User: This starting design is a nanobody against the addiction module toxin RelE from an unclassified Bacteroides. How does it sit?

Target: MIRRIIFHKHHFLEFYQNLDSEVQEKIEYVFYIIRNSEIIPSKFFKSLEGAEGLYEIRIQFSNNIFRIFCFFDEDHIVILLHGLQKKSQKLLKKEIIKAAYLRQEYYREKGIKKS

Nanobody: QVQLQESGGGLVQAGGSLTLSCAVSGLTSNNYVIGWFRQAPGKEREFVAAIFLALDATYYTDSVKGRFTISRDNAKNTVFLQMNSLKPEDTAVYYCAAVRHSKTTRPDRLEDYDYWGQGTQVTVSS

Modelled complex:
């Protein structure tokens, strides 16, 4: 294992618990890849344009796309912020803004300011 | 049927390190959350850290972030709490606990946990 995955608050868990078991299993597989692969395939993990330091974990199952926002606290610690199922471009922008706020909350609670 | 047994407690100087173990038996799947809680004298039991076994993903209370690490040994069905940079405020009886992950979205809610160990004492001297 070369990365650790840590939840920030319970937002991801509330999203995760409402998913069909098959989607949950796919998320477990992608998390395994993130923890263990030196290079994460871009189909699972992409930086967010216009949102410095934020990433999305992408899960495709059948015709559904799920996105999980995260960032790195240090090189090997992945902090999970929030998840959602594919939405309109307008709602996606709001969820990216929410992810940025959650990252600021994380650092404030850790005692480190990050803008 | 699920049973938990803590070990590894003891006396340690402030700034020191200690590793607690939770031996877990009776699990029929990876669909469990294993949590560590602690209870200081005169205080209520409080959440420390949790691991979601199916995700191998972790969650920590604010006061231990960066100092404590929860992990598991798949081969031995053991969950560990590595405690670094210990402070006198960390003095407590430490308990491990388990619950099916489908029964909780809040790993820090002790009332959601169905199975508990007996506890192990950790004492941090100044």
């Amino acid at each position: 294992m070369i990365r650790r995955i840590i939840f920030h608050k319970h937002h991801f868990l509330e999203f995760y618990q409402n998913l069909d078991s098959e989607v949950q299993e796919k998320i477990e597989y992608v998390f395994y890849i993130i923890r263990n692969s030196e290079i994460i395939p871009s189909k699972f993990f992409k930086s967010l344009e216009g949102a410095e330091g934020l990433y999305e974990i992408r899960i495709q199952f059948s015709n559904n796309i799920f996105r999980i926002f995260c960032f790195f606290d240090e090189d090997h610690i992945v902090i999970l912020l929030h998840g959602l199922q594919k939405k309109s471009q307008k709602l996606l922008k709001k969820e990216i803004i929410k992810a940025a706020y959650l990252r600021q909350e994380y650092y404030r609670e850790k005692g480190i300011k990050k803008s | 049927q699920v049973q938990l047994q803590e070990s590894g407690g003891g006396l340690v100087q402030a700034g020191g390190s200690l590793t607690l173990s939770c031996a877990v038996s009776g699990l029929t799947s990876n669909n469990y959350v294993i949590g560590w809680f602690r209870q200081a004298p005169g205080k209520e039991r409080e959440f420390v850290a949790a691991i979601f076994l199916a995700l191998d993903a972790t969650y920590y209370t604010d006061s231990v972030k960066g100092r404590f690490t929860i992990s598991r040994d798949n081969a031995k069905n053991t969950v560990f709490l590595q405690m670094n940079s210990l402070k006198p405020e960390d003095t407590a009886v430490y308990y491990c606990a388990a619950v099916r992950h489908s029964k909780t979205t809040r790993p820090d809610r002790l009332e959601d946990y169905d199975y508990w160990g007996q506890g192990t004492q950790v004492t941090v001297s100044s």

Expert: Every structure and binding effect here is computed, not measured. Numbering runs sequentially along each chain, without an antibody scheme.

In the binder's CDR2, T58 pairs backbone to backbone with the target's strand at I5 and F7, flanked by A57 and Y59. Binder F52 and L55 cover a largely hydrophobic patch, and D56 forms a salt bridge with target R35. CDR3 lies along target H10, L13, E14 and Q17.

User: Binder L55 rests on target Y16, E28 and F31, D56 pairs with R35, and R106 touches H10. Would you expect L55F/D56N/R106E to help?

Expert: No, it should hinder engagement severely. No reliable pose emerges. Losing the salt bridge or crowding the patch could contribute, but the replacements cannot be judged separately.

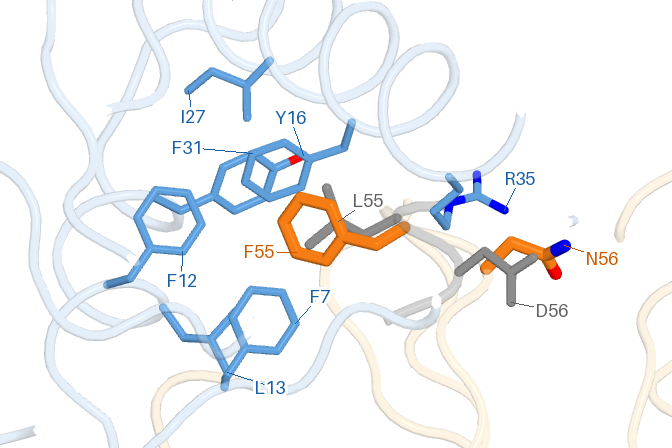
L55F and D56N near target Y16, F31 and R35, with old side chains gray, new ones orange and target residues blue. Here and below, any dashes link polar atoms that lie close in one sampled model; the text goes by what most predictions agree on, which may be fewer bonds.

User: L110, in CDR3, has no lasting target contact. Is L110P a good or bad idea?

Expert: Neither, really: predicted binding holds steady. Proline also stays off the target, which probably explains the tolerance. The starting design remains the parent, meaning the best design so far.

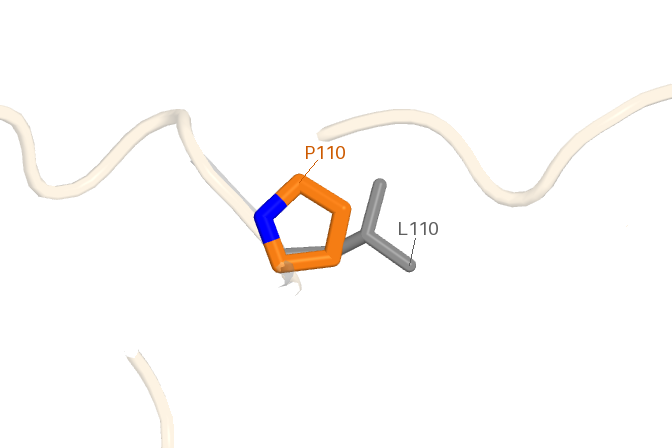
L110P, with no target residue close enough to draw.

User: R106, in CDR3, lies against target H10. Does R106Y impair binding?

Expert: No, it improves predicted binding, and this design becomes the parent. Tyrosine keeps the H10 contact while packing against and hydrogen-bonding to target E14, so its ring and hydroxyl both seem useful. Binder Y59 also gains a hydrogen bond to H10, and T105 reaches target L13.

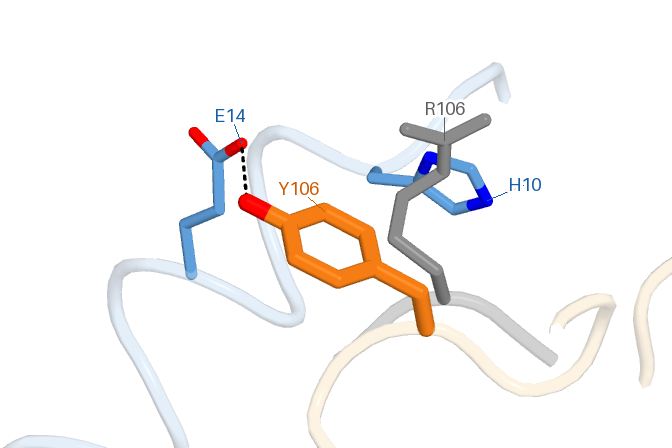
R106Y beside target H10 and E14.

User: F52, in CDR2, touches target F7 and L13. Which way does binding move with F52H?

Expert: Upward: modelled binding improves, so H52 is carried forward. Histidine keeps F7 and trades L13 for target Y16, although Y59 loses its hydrogen bond to H10. The smaller ring may fit better between the two aromatics.

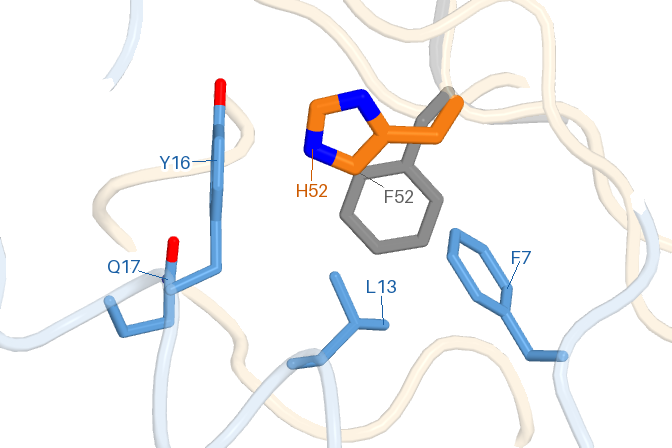
F52H among target F7, L13 and Y16.

User: A54, in CDR2, sits against target E28. What is the expected outcome of A54S?

Expert: Probably unchanged binding, so the parent stays. Serine adds a hydrogen bond to E28, which may only repay the cost of displacing water.

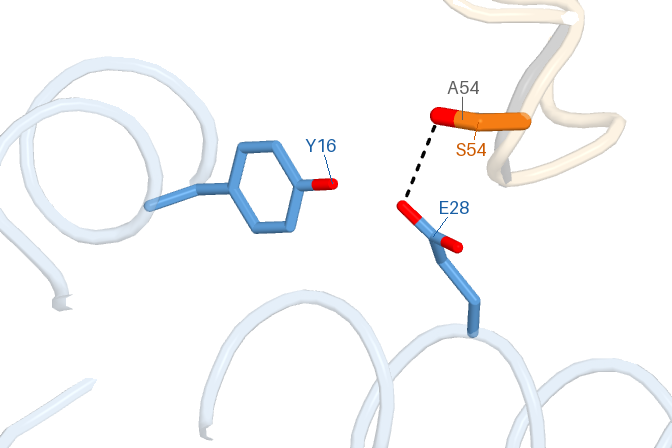
A54S near target Y16 and E28.

User: Y59 contacts target F7, K9 and H10; Y106 contacts H10 and E14; P107 contacts L13. True or false: Y59S/Y106L/P107E changes binding very little.

Expert: False; predicted binding deteriorates sharply, leaving no dependable pose. Two aromatic rings disappear and a charge arrives beside a hydrophobic residue, but this design cannot apportion blame.

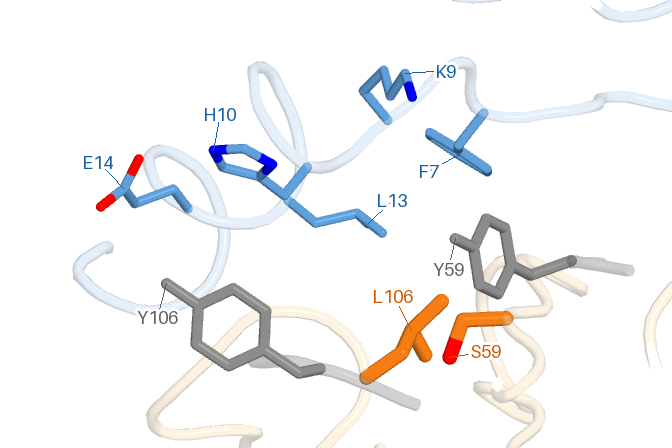
Y106L and Y59S near target F7, K9, H10 and E14.

User: In CDR3, S102 grazes target Q17, T105 lies on L13, E14 and Q17, and P107 touches L13. Should S102R/T105N/P107G help engagement?

Expert: No, it should hinder it greatly. R102 gains a hydrogen bond to target Q24, but N105 only brushes L13 and Q17, G107 loses contact, and binder T58 loses a hydrogen bond to I5. Together, the replacements probably weaken packing and loosen the loop.

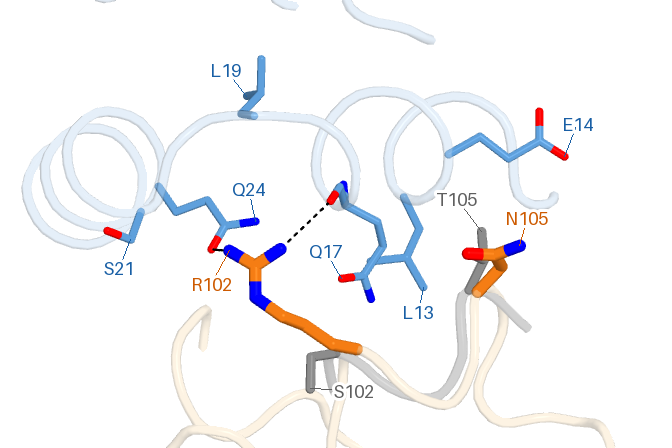
T105N and S102R near target L13, E14, Q17 and Q24.

User: Y106 covers target H10 and hydrogen-bonds to E14. Y106L alone: good idea or bad?

Expert: Bad idea; predicted binding drops steeply. Leucine keeps H10 but loses E14 entirely, suggesting that a hydrophobic side chain alone is insufficient here.

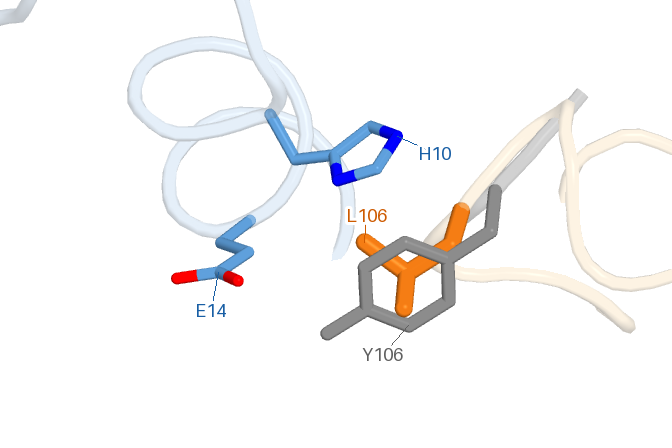
Y106L beside target H10 and E14.

User: Starting again from tyrosine on H10 and E14, does Y106W impair binding?

Expert: Yes, predicted binding is impaired, though less than with leucine. Tryptophan also touches only H10, and binder T105 slips off target Q17. A ring may recover something, but only tyrosine engages E14 among the residues modelled here.

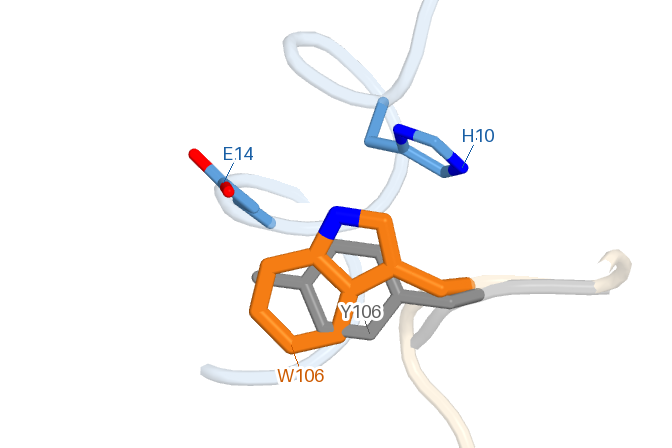
Y106W beside target H10 and E14.

User: In the parent, CDR3's D108 hydrogen-bonds to target H10. In which direction does D108T move binding?

Expert: Downward, and far, in the predictions. Threonine makes no steady contact. Binder L55 gains target F12, but Y59 leaves H10, T105 leaves L13, and Y106 loses its hydrogen bond to E14. The aspartate may help position its neighbours.

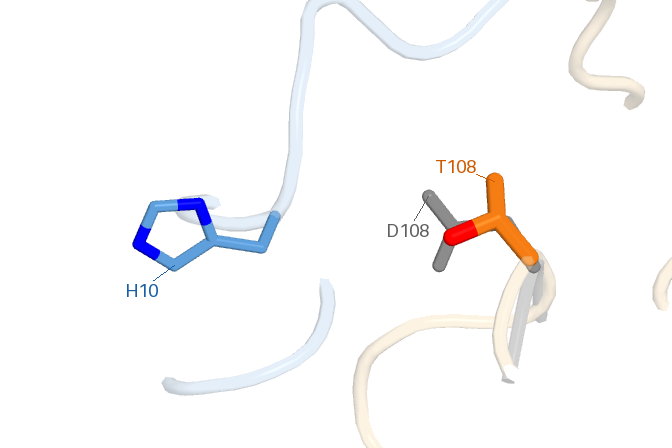
D108T near target H10.

User: Back to A54, against target E28. What is expected of A54Y?

Expert: Probably diminished binding. Tyrosine still touches E28 and Y59 regains its hydrogen bond to H10, but binder H52 loses target Y16. The rigid ring may disturb the seating of CDR2.

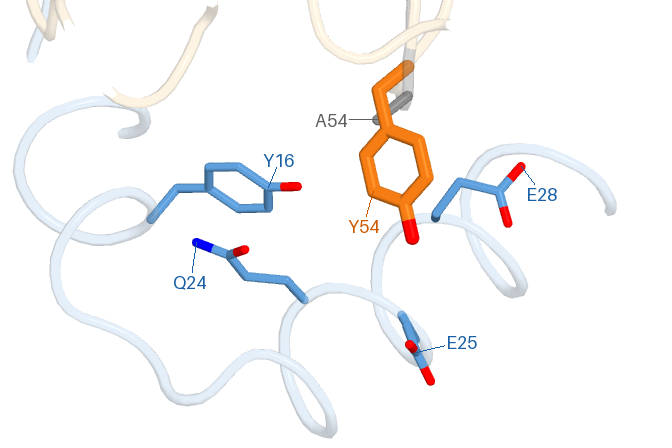
A54Y near target Y16, Q24, E25 and E28.

User: D108 has that hydrogen bond to target H10. True or false: D108N changes binding very little.

Expert: False; modelled binding deteriorates. Asparagine only skims H10, and T105 loses target Q17. Since the shape is nearly the same, the carboxylate itself seems to matter.

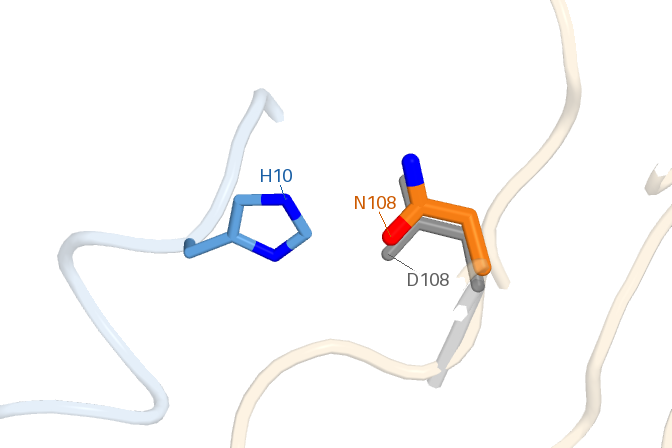
D108N near target H10.

User: Y59, in CDR2, spans target F7, K9 and H10. Would you expect Y59V to help?

Expert: No, it should hinder engagement. Valine touches only F7, while T58 loses a hydrogen bond to I5 and T105 loses Q17. It is probably too short to cover the target's loop.

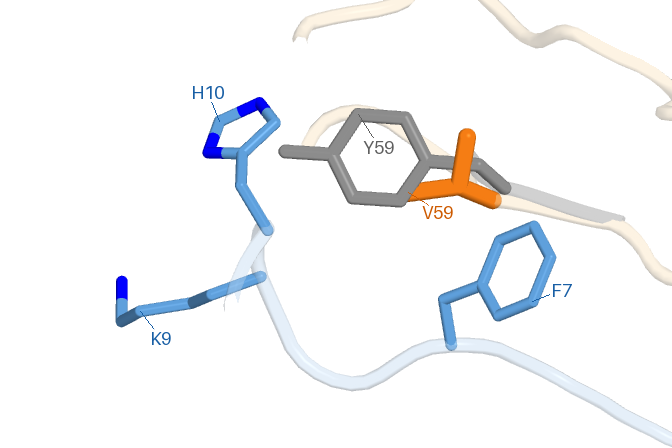
Y59V beside target F7, K9 and H10.

User: A54 touches target E28, S102 grazes Q17, and P107 rests on L13. Is A54S/S102T/P107L a good or bad idea?

Expert: Good idea: predicted affinity rises, making this the parent. S54 hydrogen-bonds to E28, and T102 still only grazes Q17. L107 packs against target F7, H10 and L13 and makes a backbone hydrogen bond to H10, while D108 loses its own bond there.

Leucine offers more hydrophobic surface and, unlike proline, a backbone NH. That is a plausible explanation, especially as A54S alone is neutral, but no design isolates it.

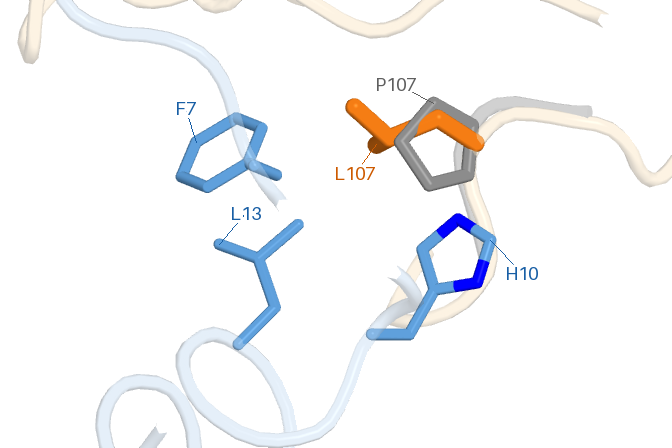
P107L among target F7, H10 and L13.

User: S54 now hydrogen-bonds to target E28. Does S54R impair binding?

Expert: No; predicted binding is left intact, and the parent keeps serine. Arginine forms a salt bridge with E28 for no clear gain. Its flexibility may let it fit where tyrosine struggles.

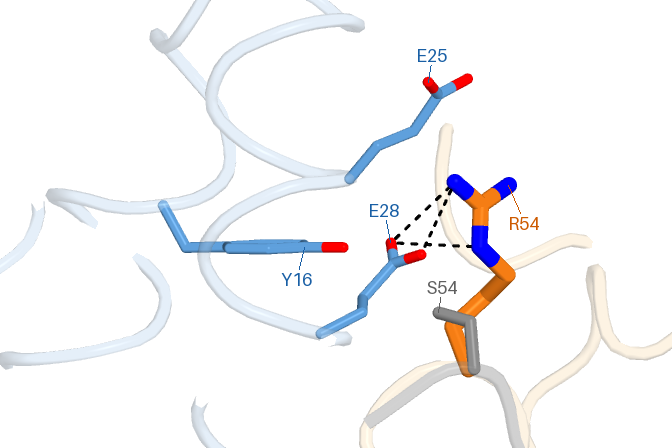
S54R near target Y16, E25 and E28.

User: D108 now makes only glancing contact with target H10. Which way does D108Q move binding?

Expert: Downward: computed binding deteriorates. Glutamine has no steady contact, Y59 leaves H10, Y106 loses its packing on E14, and L107 loses its backbone bond to H10. Aspartate again seems to support the loop, even with little direct contact.

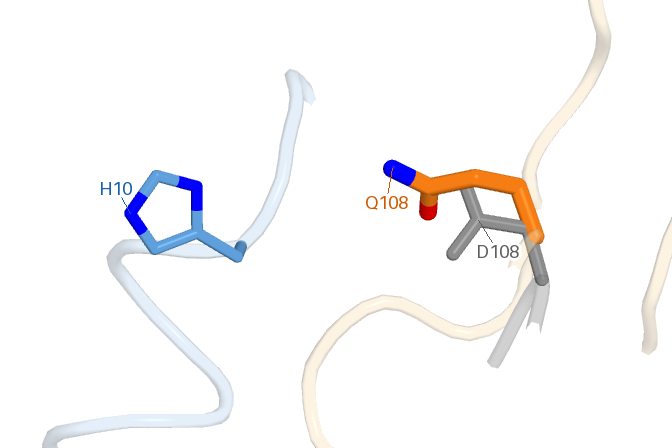
D108Q near target H10.

User: Which design comes out best, and what does this target want?

Expert: The best carries F52H/A54S/S102T/R106Y/P107L. It is predicted to bind far better than the start, with a confidently modelled interface.

Final sequence: QVQLQESGGGLVQAGGSLTLSCAVSGLTSNNYVIGWFRQAPGKEREFVAAIHLSLDATYYTDSVKGRFTISRDNAKNTVFLQMNSLKPEDTAVYYCAAVRHTKTTYLDRLEDYDYWGQGTQVTVSS

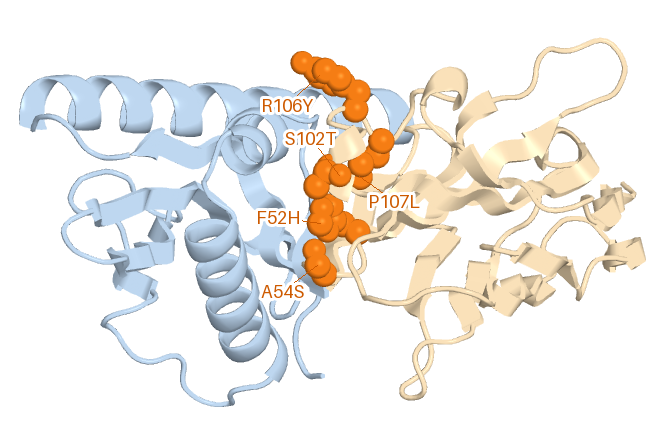
The final complex, with target pale blue, binder pale orange and side chains that differ from the start as orange spheres.

The predictions favor keeping CDR2's backbone pairing through T58 with target I5 and F7, with histidine at binder position 52 against F7 and Y16, and tyrosine at 59 across F7, K9 and H10. Binder L55 on the hydrophobic patch and D56 opposite R35 persist, though neither is tested alone.

In CDR3, they favor tyrosine at 106 to engage target H10 and E14, and aspartate at 108, apparently for support. The best design also keeps T105 on target L13, E14 and Q17 and places leucine at 107 against F7, H10 and L13, though evidence for both comes from combined replacements.

Binder position 54 accepts alanine, serine or arginine, and extra polar bonds to E28 bring no clear predicted gain. The predictions argue against tyrosine at 54, valine at 59, leucine or tryptophan at 106, and threonine, asparagine or glutamine at 108.